# Pairing a minibinder with a strand of a bacterial acetyltransferase

An exposed stretch of protein backbone offers hydrogen bonds, but water already supplies those. A binder has to replace the water with well-aligned backbone of its own while fitting side chains against the neighbouring greasy and polar groups. That is the problem posed by this site on a bacterial N-acetyltransferase domain-containing protein, where a strand near the N-terminus runs beside a helical surface.

Target sequence: MPFIEPVVLTSRDINLVPLAIDHEAGLRAAAADGELWNLRITSVPAPHETRGYIDAALKGRDEGHRFPFAVMENASGMVLGSTSYHDILPDVKRVEIGYTWYAKRVQRSPVNTTCKLLLLTHAFDTLGCNVVGWRTDNFNIESQRAIERLGAKKDGVIRGNVLRRDGTIRDTVMYSLHRGEWPEVRAHLHYLLNKPRGL

Starting minibinder, 81 residues: SDELTKKNIKKFGKQAIANGAPVIVIYVPDKSKFLKHLIKFLKEYIKEKGLSKRKRKQAKKNLKIAKKAYKKAKKEEKKEQ

Structure prediction before any mutation:
């Protein structure tokens, strides 16, 4: 039995469903909202790369090191983006959350916070994870700040370890959240989702 | 409202069953009410004529999970009273 079995993680407004080939058109449309593939620091596929992106993600699932989701809007059935568990280490019950991107129209919405609540709740409370991690490009300041706002702690920087799409080499900033910290982070995520908007 | 929740469950439920995976409800405003509607949908879905053997089996798994979650949500509501 794989450590991460297929699952649909559900909230009122969105769900995370196991990524499948039939999400191809929806993912292509979501990435086109903001032409997200043009960002230097991104893994978002260009329109002609969408099928290959899904194939690679599903291969990682078959090999046991990635579990990709489509982010779905409940009311419309539309794909809003994608997110994954990855770098799955069953022996120490560690996973990372990443390969995360959303259509531009939902980037300033509760969607990302909701996805983190769904993924962290499942990882800590159902999978029994000891650690959930993140990694991001040293120049991706927005991602670093979003991770830190969750209460995650910086573990360090791995220097010169990844080739970017443009052929340059990045440093990778590593973050983690430990199981003992999860109750406080969970309470904070509920606060963020329930507080009055504009305050 | 109840009607908006029921409509969302129909769209969501069919998509989730088609994906072939168990459904875990984590964050909804009234968890026991949401699960009550999901249970009703799944009971009706299981009875549909022409439903594939695979989809019926998955819907039965989801029904079992939803019932267990419903009991847990009702227990939590009693603690808050």
């Amino acid at each position: 039995m794989p450590f991460i079995e297929p699952v649909v993680l559900t909230s009122r407004d969105i769900n995370l469903v196991p990524l499948a080939i039939d999400h191809e058109a929806g993912l292509r449309a979501a990435a086109a909202d903001g032409e997200l593939w043009n960002l230097r620091i991104t893994s978002v596929p260009a329109p002609h790369e969408t099928r290959g992106y899904i194939d690679a993600a599903l291969k990682g699932r078959d090999e046991g090191h990635r579990f990709p989701f489509a982010v779905m809007e409940n009311a419309s059935g539309m794909v809003l983006g994608s997110t994954s568990y990855h770098d799955i280490l069953p022996d120490v019950k560690r996973v990372e959350i990443g390969y995360t991107w959303y259509a531009k129209r939902v980037q300033r919405s509760p969607v990302n916070t909701t996805c983190k609540l769904l993924l962290l709740t499942h990882a800590f409370d159902t999978l029994g994870c000891n650690v959930v991690g993140w990694r991001t490009d040293n120049f991706n300041i927005e991602s670093q700040r979003a991770i830190e706002r969750l209460g995650a702690k910086k573990d360090g920087v791995i220097r010169g370890n990844v080739l970017r799409r443009d052929g340059t080499i990045r440093d990778t900033v590593m973050y983690s959240l430990h199981r003992g910290e999860w109750p406080e982070v969970r309470a904070h995520l509920h606060y963020l989702l329930n507080k009055p908007r504009g305050l | 409202s109840d009607e908006l929740t029921k409509k969302n469950i129909k769209k969501f439920g069919k998509q989730a069953i088609a994906n072939g995976a168990p459904v875990i409800v984590i964050y909804v405003p009234d968890k026991s009410k949401f699960l009550k509607h999901l249970i009703k949908f799944l009971k009706e879905y299981i009875k549909e004529k022409g439903l594939s053997k695979r989809k019926r089996k998955q819907a039965k798994k989801n029904l079992k999970i939803a019932k267990k979650a419903y009991k847990k949500a009702k227990k939590e509501e009693k603690k808050e009273q």

Every structure and binding outcome here is a prediction, with no experimental measurement behind it.

In the starting model, binder residues 22 to 27 form backbone hydrogen bonds with the target's Val8, Thr10 and Arg12. The binder's first helix lies against the target's Asn15 and Val17. Each candidate is built from the working design, the best so far, and compared with it.

## The paired strand and its neighbours

What happens with leucine in place of the binder's Val23 and aspartate in place of Tyr27? Val23 touches the target's Val8. Tyr27 pairs through its backbone with Thr10 and Arg12, contacts Ser11, Leu117, His190 and Leu193, and hydrogen-bonds to Asn194.

Computed binding goes up sharply, and this becomes the working design. Leu23 reaches both Val8 and Thr10. Asp27 retains the backbone pairing, Ser11 and Leu117, but gives up the more distant contacts. Better coverage of the strand may outweigh that loss, although neither substitution can be credited separately.

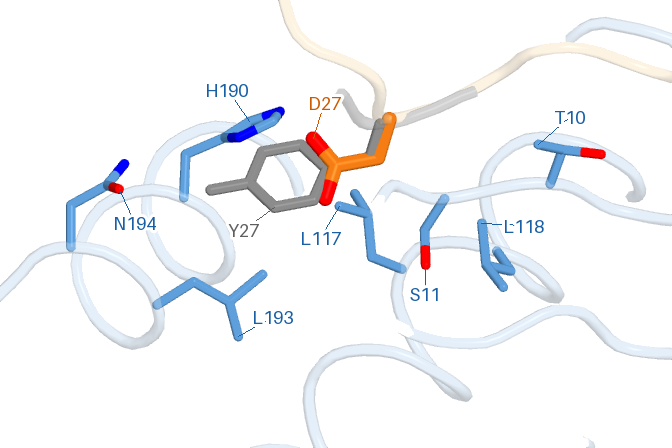
Aspartate replaces Tyr27 near the target's Ser11, Leu117 and His190, with the old side chain gray, the new one orange and target residues blue. These views use one predicted model apiece and draw its polar contacts as dashes; only those that persist from model to model count as bonds in the text.

How does the binder fare with leucine in place of Phe12, arginine in place of Ala21, lysine in place of Val25 and leucine in place of Ile26? On the target, Phe12 contacts Asn15 and Asn74, Ala21 meets Pro6 and Val7, and Val25 grazes Thr10. Ile26 pairs with Thr10 and nestles against Leu9, Leu118 and Thr121.

It is predicted to bind far more weakly, and no reliable bound arrangement emerges. Long, charged side chains may crowd the strand, but any of the four substitutions could be responsible.

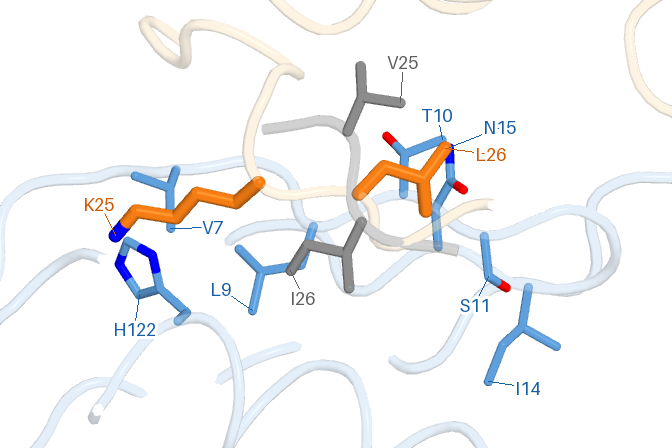
Leucine at 26 and lysine at 25, overlaid on the earlier design's pose, near the target's Leu9, Thr10 and His122.

What about isoleucine in place of Gln15, a residue of the binder's first helix that rests on the target's Val17?

Computed binding goes up, and the substitution is kept. Ile15 touches the same valine, so the likely benefit is a better chemical match: a hydrocarbon side chain covers a greasy partner without bringing along an amide that needs hydrogen bonds.

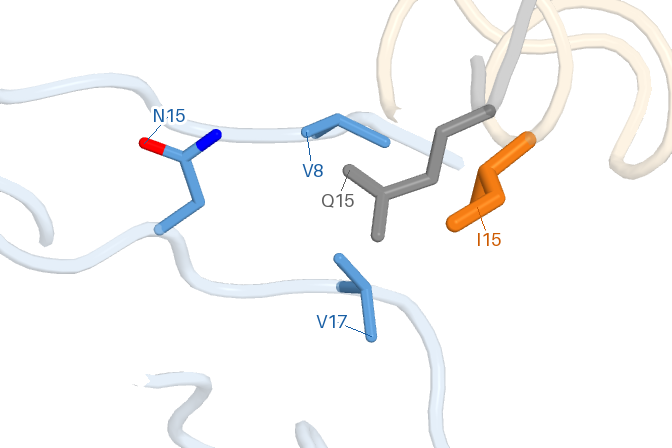
Isoleucine replaces Gln15 beside the target's Val8, Asn15 and Val17.

What follows from asparagine in place of Leu23 together with leucine in place of Ile26? Leu23 covers the target's Val8 and Thr10, while Ile26 sits against Leu9, Leu118 and Thr121.

Predicted binding drops steeply. Asn23 hydrogen-bonds to Thr10 but abandons the nonpolar contacts, Leu26 no longer reaches Leu9, and the binder's Asp27 loses its backbone bond to Thr10. The new polar bond seems poor compensation for disturbed packing and pairing, though the blame cannot be divided.

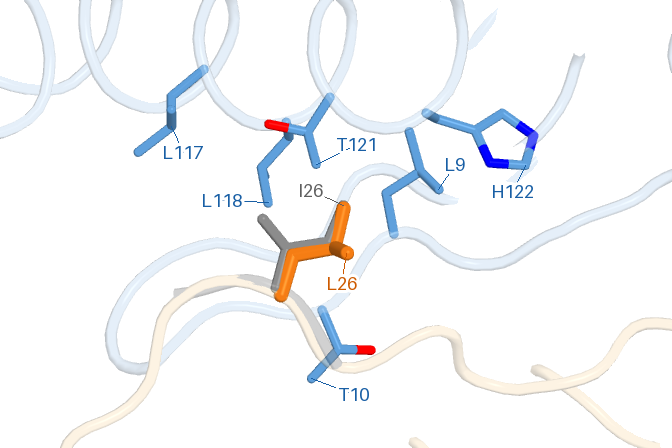
Leucine replaces Ile26 among the target's Leu9, Leu118 and Thr121.

## Around the rim of the interface

How does glutamine in place of Asn19, with tyrosine in place of Pro29, affect the complex? In the working design, Asn19 leans on the target's Pro18 and Pro29 on its Arg12.

This candidate is predicted to bind more weakly. Gln19 still meets Pro18, whereas Tyr29 finds no lasting partner. That makes position 29 the likelier cause, perhaps because proline's ring holds the loop against Arg12.

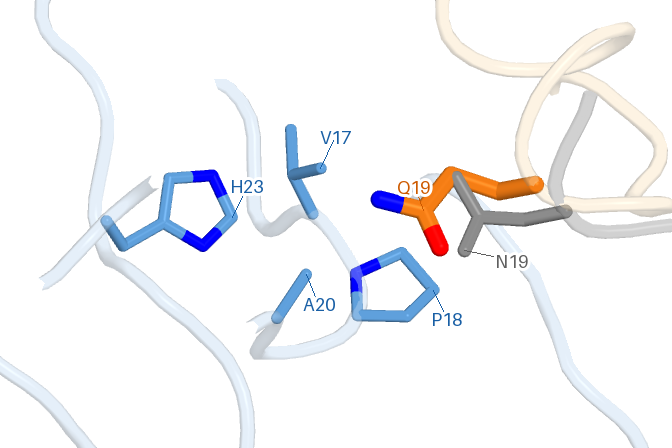
Glutamine replaces Asn19 near the target's Val17 and Pro18.

Suppose the binder carries lysine in place of Asn19, serine in place of Gly20, alanine in place of Val25 and serine in place of Asp27? Asn19 contacts the target's Pro18, while Gly20 and Val25 only brush Pro6 and Thr10, respectively. Asp27 pairs with Thr10 and Arg12 and touches Ser11 and Leu117.

Computed binding goes down a long way, leaving no trustworthy model of the complex. Glycine permits turns that other residues resist, and valine favors strands more than alanine does, so the backbone may have lost support. No single cause is isolated.

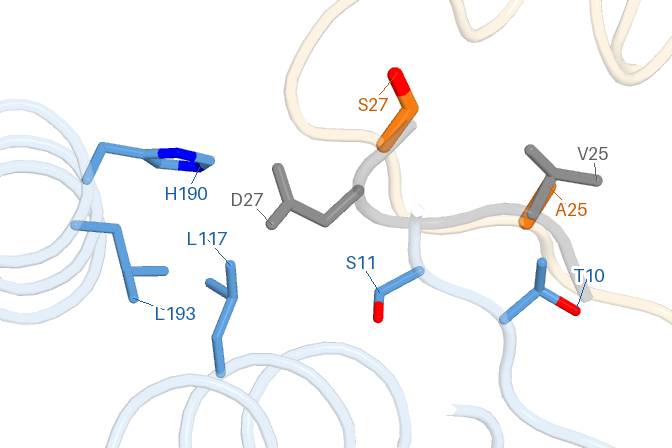
Serine at 27 and alanine at 25, superimposed on the earlier design's pose, near the target's Thr10, Ser11 and Leu117.

What results from glutamate in place of both Leu23 and Asp27? The leucine lies over the target's Val8 and Thr10, and the aspartate bonds to the target backbone beside Ser11 and Leu117.

The binder is predicted to bind much more weakly, with its placement uncertain. A carboxylate against Val8 would be costly to strip of water, though the longer side chain at 27 may also contribute.

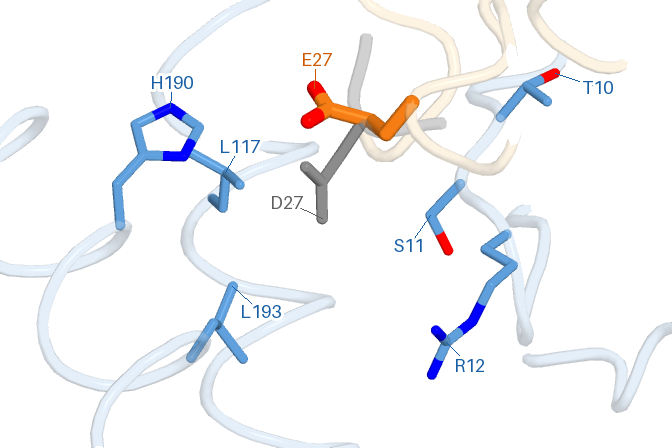
Glutamate at 27, laid over the earlier design's pose, near the target's Ser11, Arg12 and Leu117.

What is the effect of isoleucine in place of Gln58, which sits in the binder's third helix and has no steady contact with the target?

Computed binding goes down. Ile58 does not engage the target either, but the first helix's contacts shift. Lys11 gains a hydrogen bond to the backbone of the target's Asn74, Phe12 trades Asn15 for Thr10, and Ile15 loses Val17. The effect appears indirect, and the contacts do not reveal how it travels.

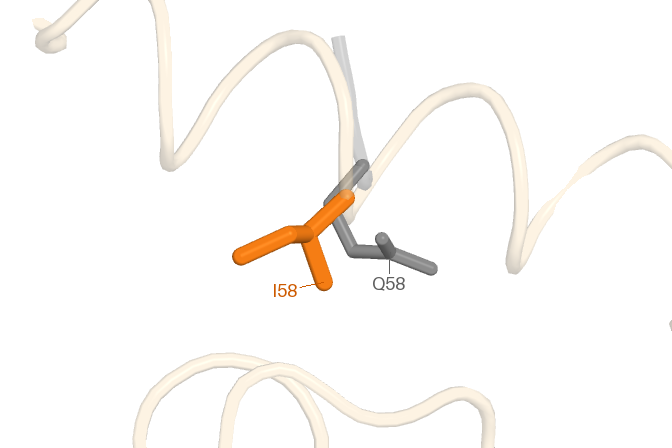
Isoleucine replaces Gln58, with no target residue near enough to be drawn.

How does a candidate do with phenylalanine in place of Leu4, valine in place of Phe12, threonine in place of Asn19 and isoleucine in place of Pro22? Leu4 has no regular target partner. Phe12 contacts the target's Asn15, Val17, Met72 and Asn74, Asn19 meets Pro18, and Pro22 touches Val7 while pairing with Val8.

Predicted binding is essentially unchanged, so the working design stays. Phe4 remains clear of the target, Thr19 keeps Pro18, and Val12 only skims Val8, Thr10 and Asn15. Ile22 adds contact with Glu5 and a backbone bond to Pro6, plausibly using the amide hydrogen that proline lacks. Gains at 22 may offset losses at 12.

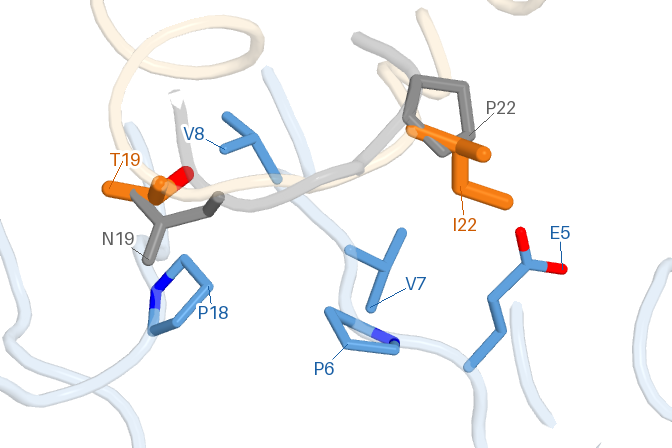
Isoleucine at 22 and threonine at 19 beside the target's Glu5, Pro6, Val7 and Pro18.

## The hydrophobic patch and the adjoining loop

What comes of leucine in place of Ile24 and valine in place of Ile26? Ile24 contacts the target's Val7 and Leu9, pairs with Val8 and Thr10, and makes a further backbone hydrogen bond to Thr10. Ile26 bridges Leu9, Leu118 and Thr121.

Computed binding goes down heavily. Leu24 keeps its packing and pairing but loses the additional Thr10 bond. Val26 falls short of Leu9, and the binder's Asp27 slips off Ser11. Small changes in side-chain shape may have unsettled the strand.

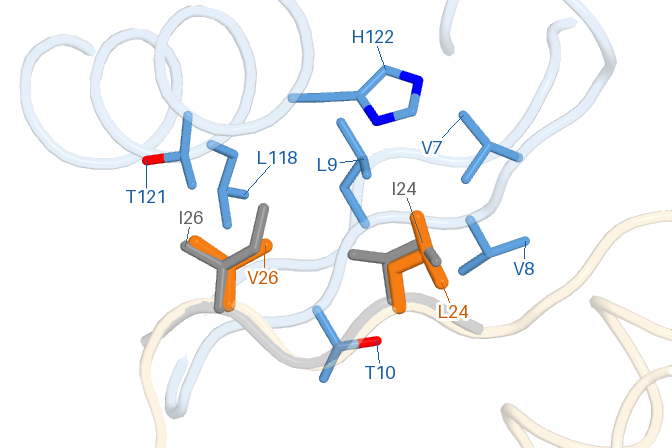
Leucine at 24 and valine at 26 near the target's Val7, Leu9, Leu118 and Thr121.

And valine in place of Ile26 alone, at that same meeting of the target's Leu9, Leu118 and Thr121?

Computed binding holds about level, and Ile26 is retained. Val26 keeps Leu118, Thr121 and the Thr10 pairing but again misses Leu9, while the binder's Leu23 loses Val8. Contact between residue 26 and Leu9 thus looks dispensable. The preceding decline points to Leu24, alone or combined with Val26, perhaps because isoleucine's branching next to the backbone better suits a strand.

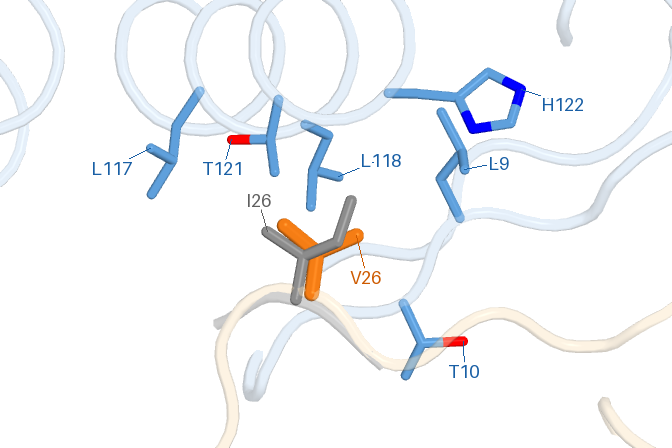
Valine replaces Ile26 beside the target's Leu9, Leu118 and Thr121.

What happens given tyrosine in place of Phe12, leucine in place of Pro22, alanine in place of Asp27 and threonine in place of Pro29? Phe12 lies against the target's Asn15, Val17, Met72 and Asn74. Pro22 and Asp27 make backbone bonds at opposite ends of the paired segment, and Pro29 touches Arg12.

Much weaker binding is predicted, and the binder cannot be placed with confidence. Losing Pro29 again is suggestive, but there are no dependable contacts to distinguish among the substitutions.

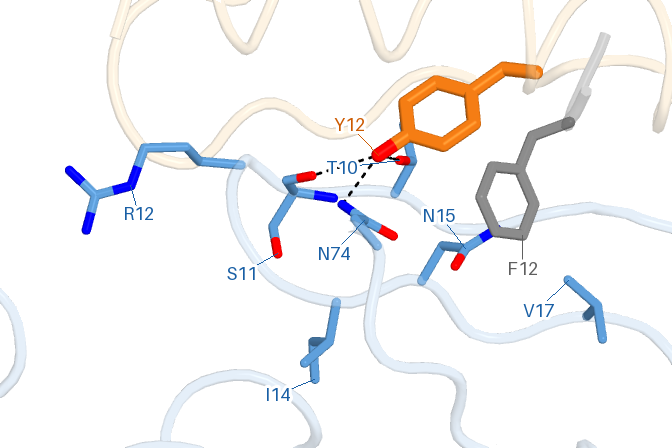
Tyrosine replaces Phe12 near the target's Asn15, Val17 and Asn74.

What does leucine in place of Pro29, the loop residue resting on the target's Arg12, do by itself?

Computed binding goes down markedly. Like tyrosine before it, Leu29 holds no steady target contact, and the binder's Ile26 also leaves Leu9. Since Val26 tolerates that second loss, the missing Arg12 contact and a looser loop are the more plausible reasons.

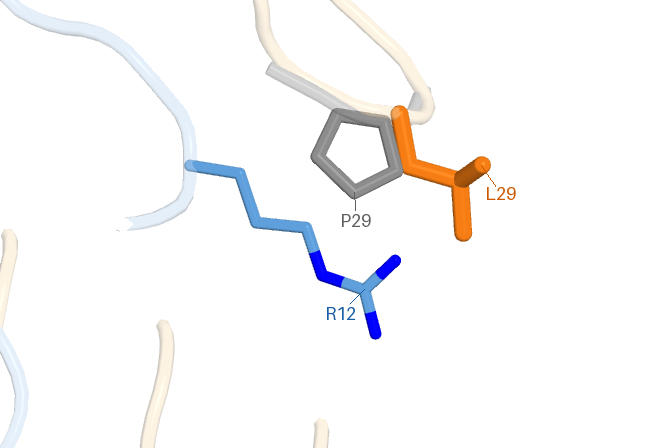
Leucine replaces Pro29 next to the target's Arg12.

## The helices and the ends of the strand

How does the binder respond to alanine in place of each of Ile9, Gly13 and Pro22, plus isoleucine in place of Gln58? Only Pro22 consistently engages the target, touching Val7 and pairing with Val8.

It is predicted to bind more tightly, and all four substitutions enter the working design. Ala22 gives up Val7 but pairs with Pro6 as well as Val8. Ala9, Ala13 and Ile58 stay off the target. Elsewhere, the binder's Lys11 bonds to the Asn74 backbone, Phe12 gains Thr10, and Ile26 adds a hydrogen bond to Thr10.

Longer pairing and a helix steadied by replacing glycine are reasonable explanations, but neither is isolated. Ile22 makes the same Pro6 bond in a candidate with no net gain, and Ile58 alone lowers computed binding, so context matters.

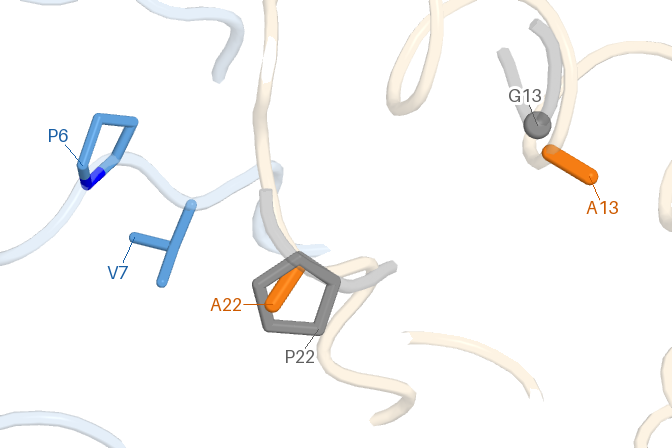
Alanine replaces Pro22 and Gly13, shown with the target's Pro6 and Val7.

What about histidine in place of Asp27, which pairs with the target's Thr10 and Arg12 and contacts Ser11 and Leu117?

Predicted binding scarcely moves, and aspartate stays. His27 preserves those interactions and also reaches Leu193. This suggests that the negative charge is not essential and that reaching farther adds little.

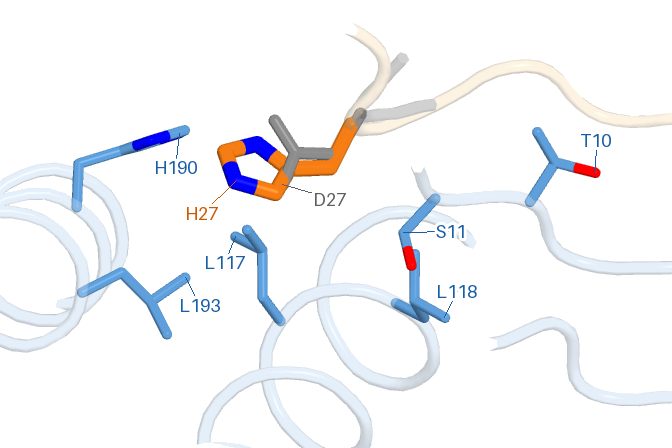
Histidine replaces Asp27 near the target's Ser11, Leu117 and Leu193.

What follows from glycine in place of Ala16, lysine in place of Ala21, phenylalanine in place of Leu23 and glutamate in place of Asp27? Ala16 and Leu23 both touch the target's Val8, with Leu23 also on Thr10. Ala21 meets Pro6 and Val7, and Asp27 pairs with the backbone beside Ser11 and Leu117.

Computed binding goes down drastically, and no convincing complex forms. Glycine may loosen the helix while bulkier residues crowd the strand, but their separate effects remain unknown.

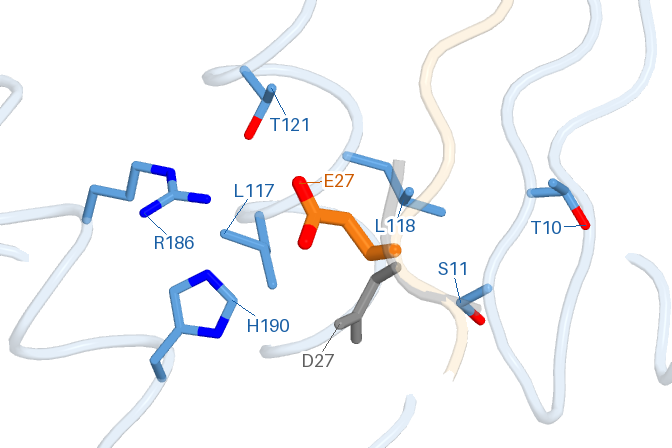
Glutamate replaces Asp27 near the target's Ser11, Leu117 and His190.

## What this target asks of a binder

The best design carries Ala9, Ala13, Ile15, Ala22, Leu23, Asp27 and Ile58. It is predicted to bind far more tightly than the start, with a confidently modelled interface that includes a salt bridge from its Lys61 to the target's Glu5.

Final sequence: SDELTKKNAKKFAKIAIANGAALIVIDVPDKSKFLKHLIKFLKEYIKEKGLSKRKRKIAKKNLKIAKKAYKKAKKEEKKEQ

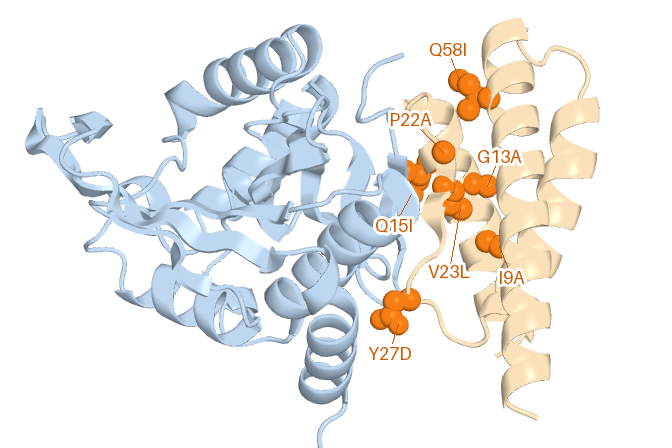
The whole final complex, with the target pale blue, the binder pale orange and side chains that differ from the start as orange spheres.

The predictions favor a binder whose residues 22 to 27 pair with the target backbone from Pro6 to Arg12, helped by a residue at 22 that can donate a hydrogen bond. Aliphatic side chains suit the neighbouring surface: leucine at 23 over Val8 and Thr10, isoleucine at 24 against Val7 and Leu9, and isoleucine or valine at 26 against Leu118 and Thr121. The clearest single-substitution evidence supports isoleucine at 15 on Val17 and proline at 29 on Arg12. Position 27 accepts aspartate or histidine.

The predictions argue against replacing Pro29. More tentatively, since these substitutions appear only alongside others, they also disfavor polar or aromatic residues at 23, leucine at 24 or 26, long charged side chains at 21, and glutamate, serine or alanine at 27.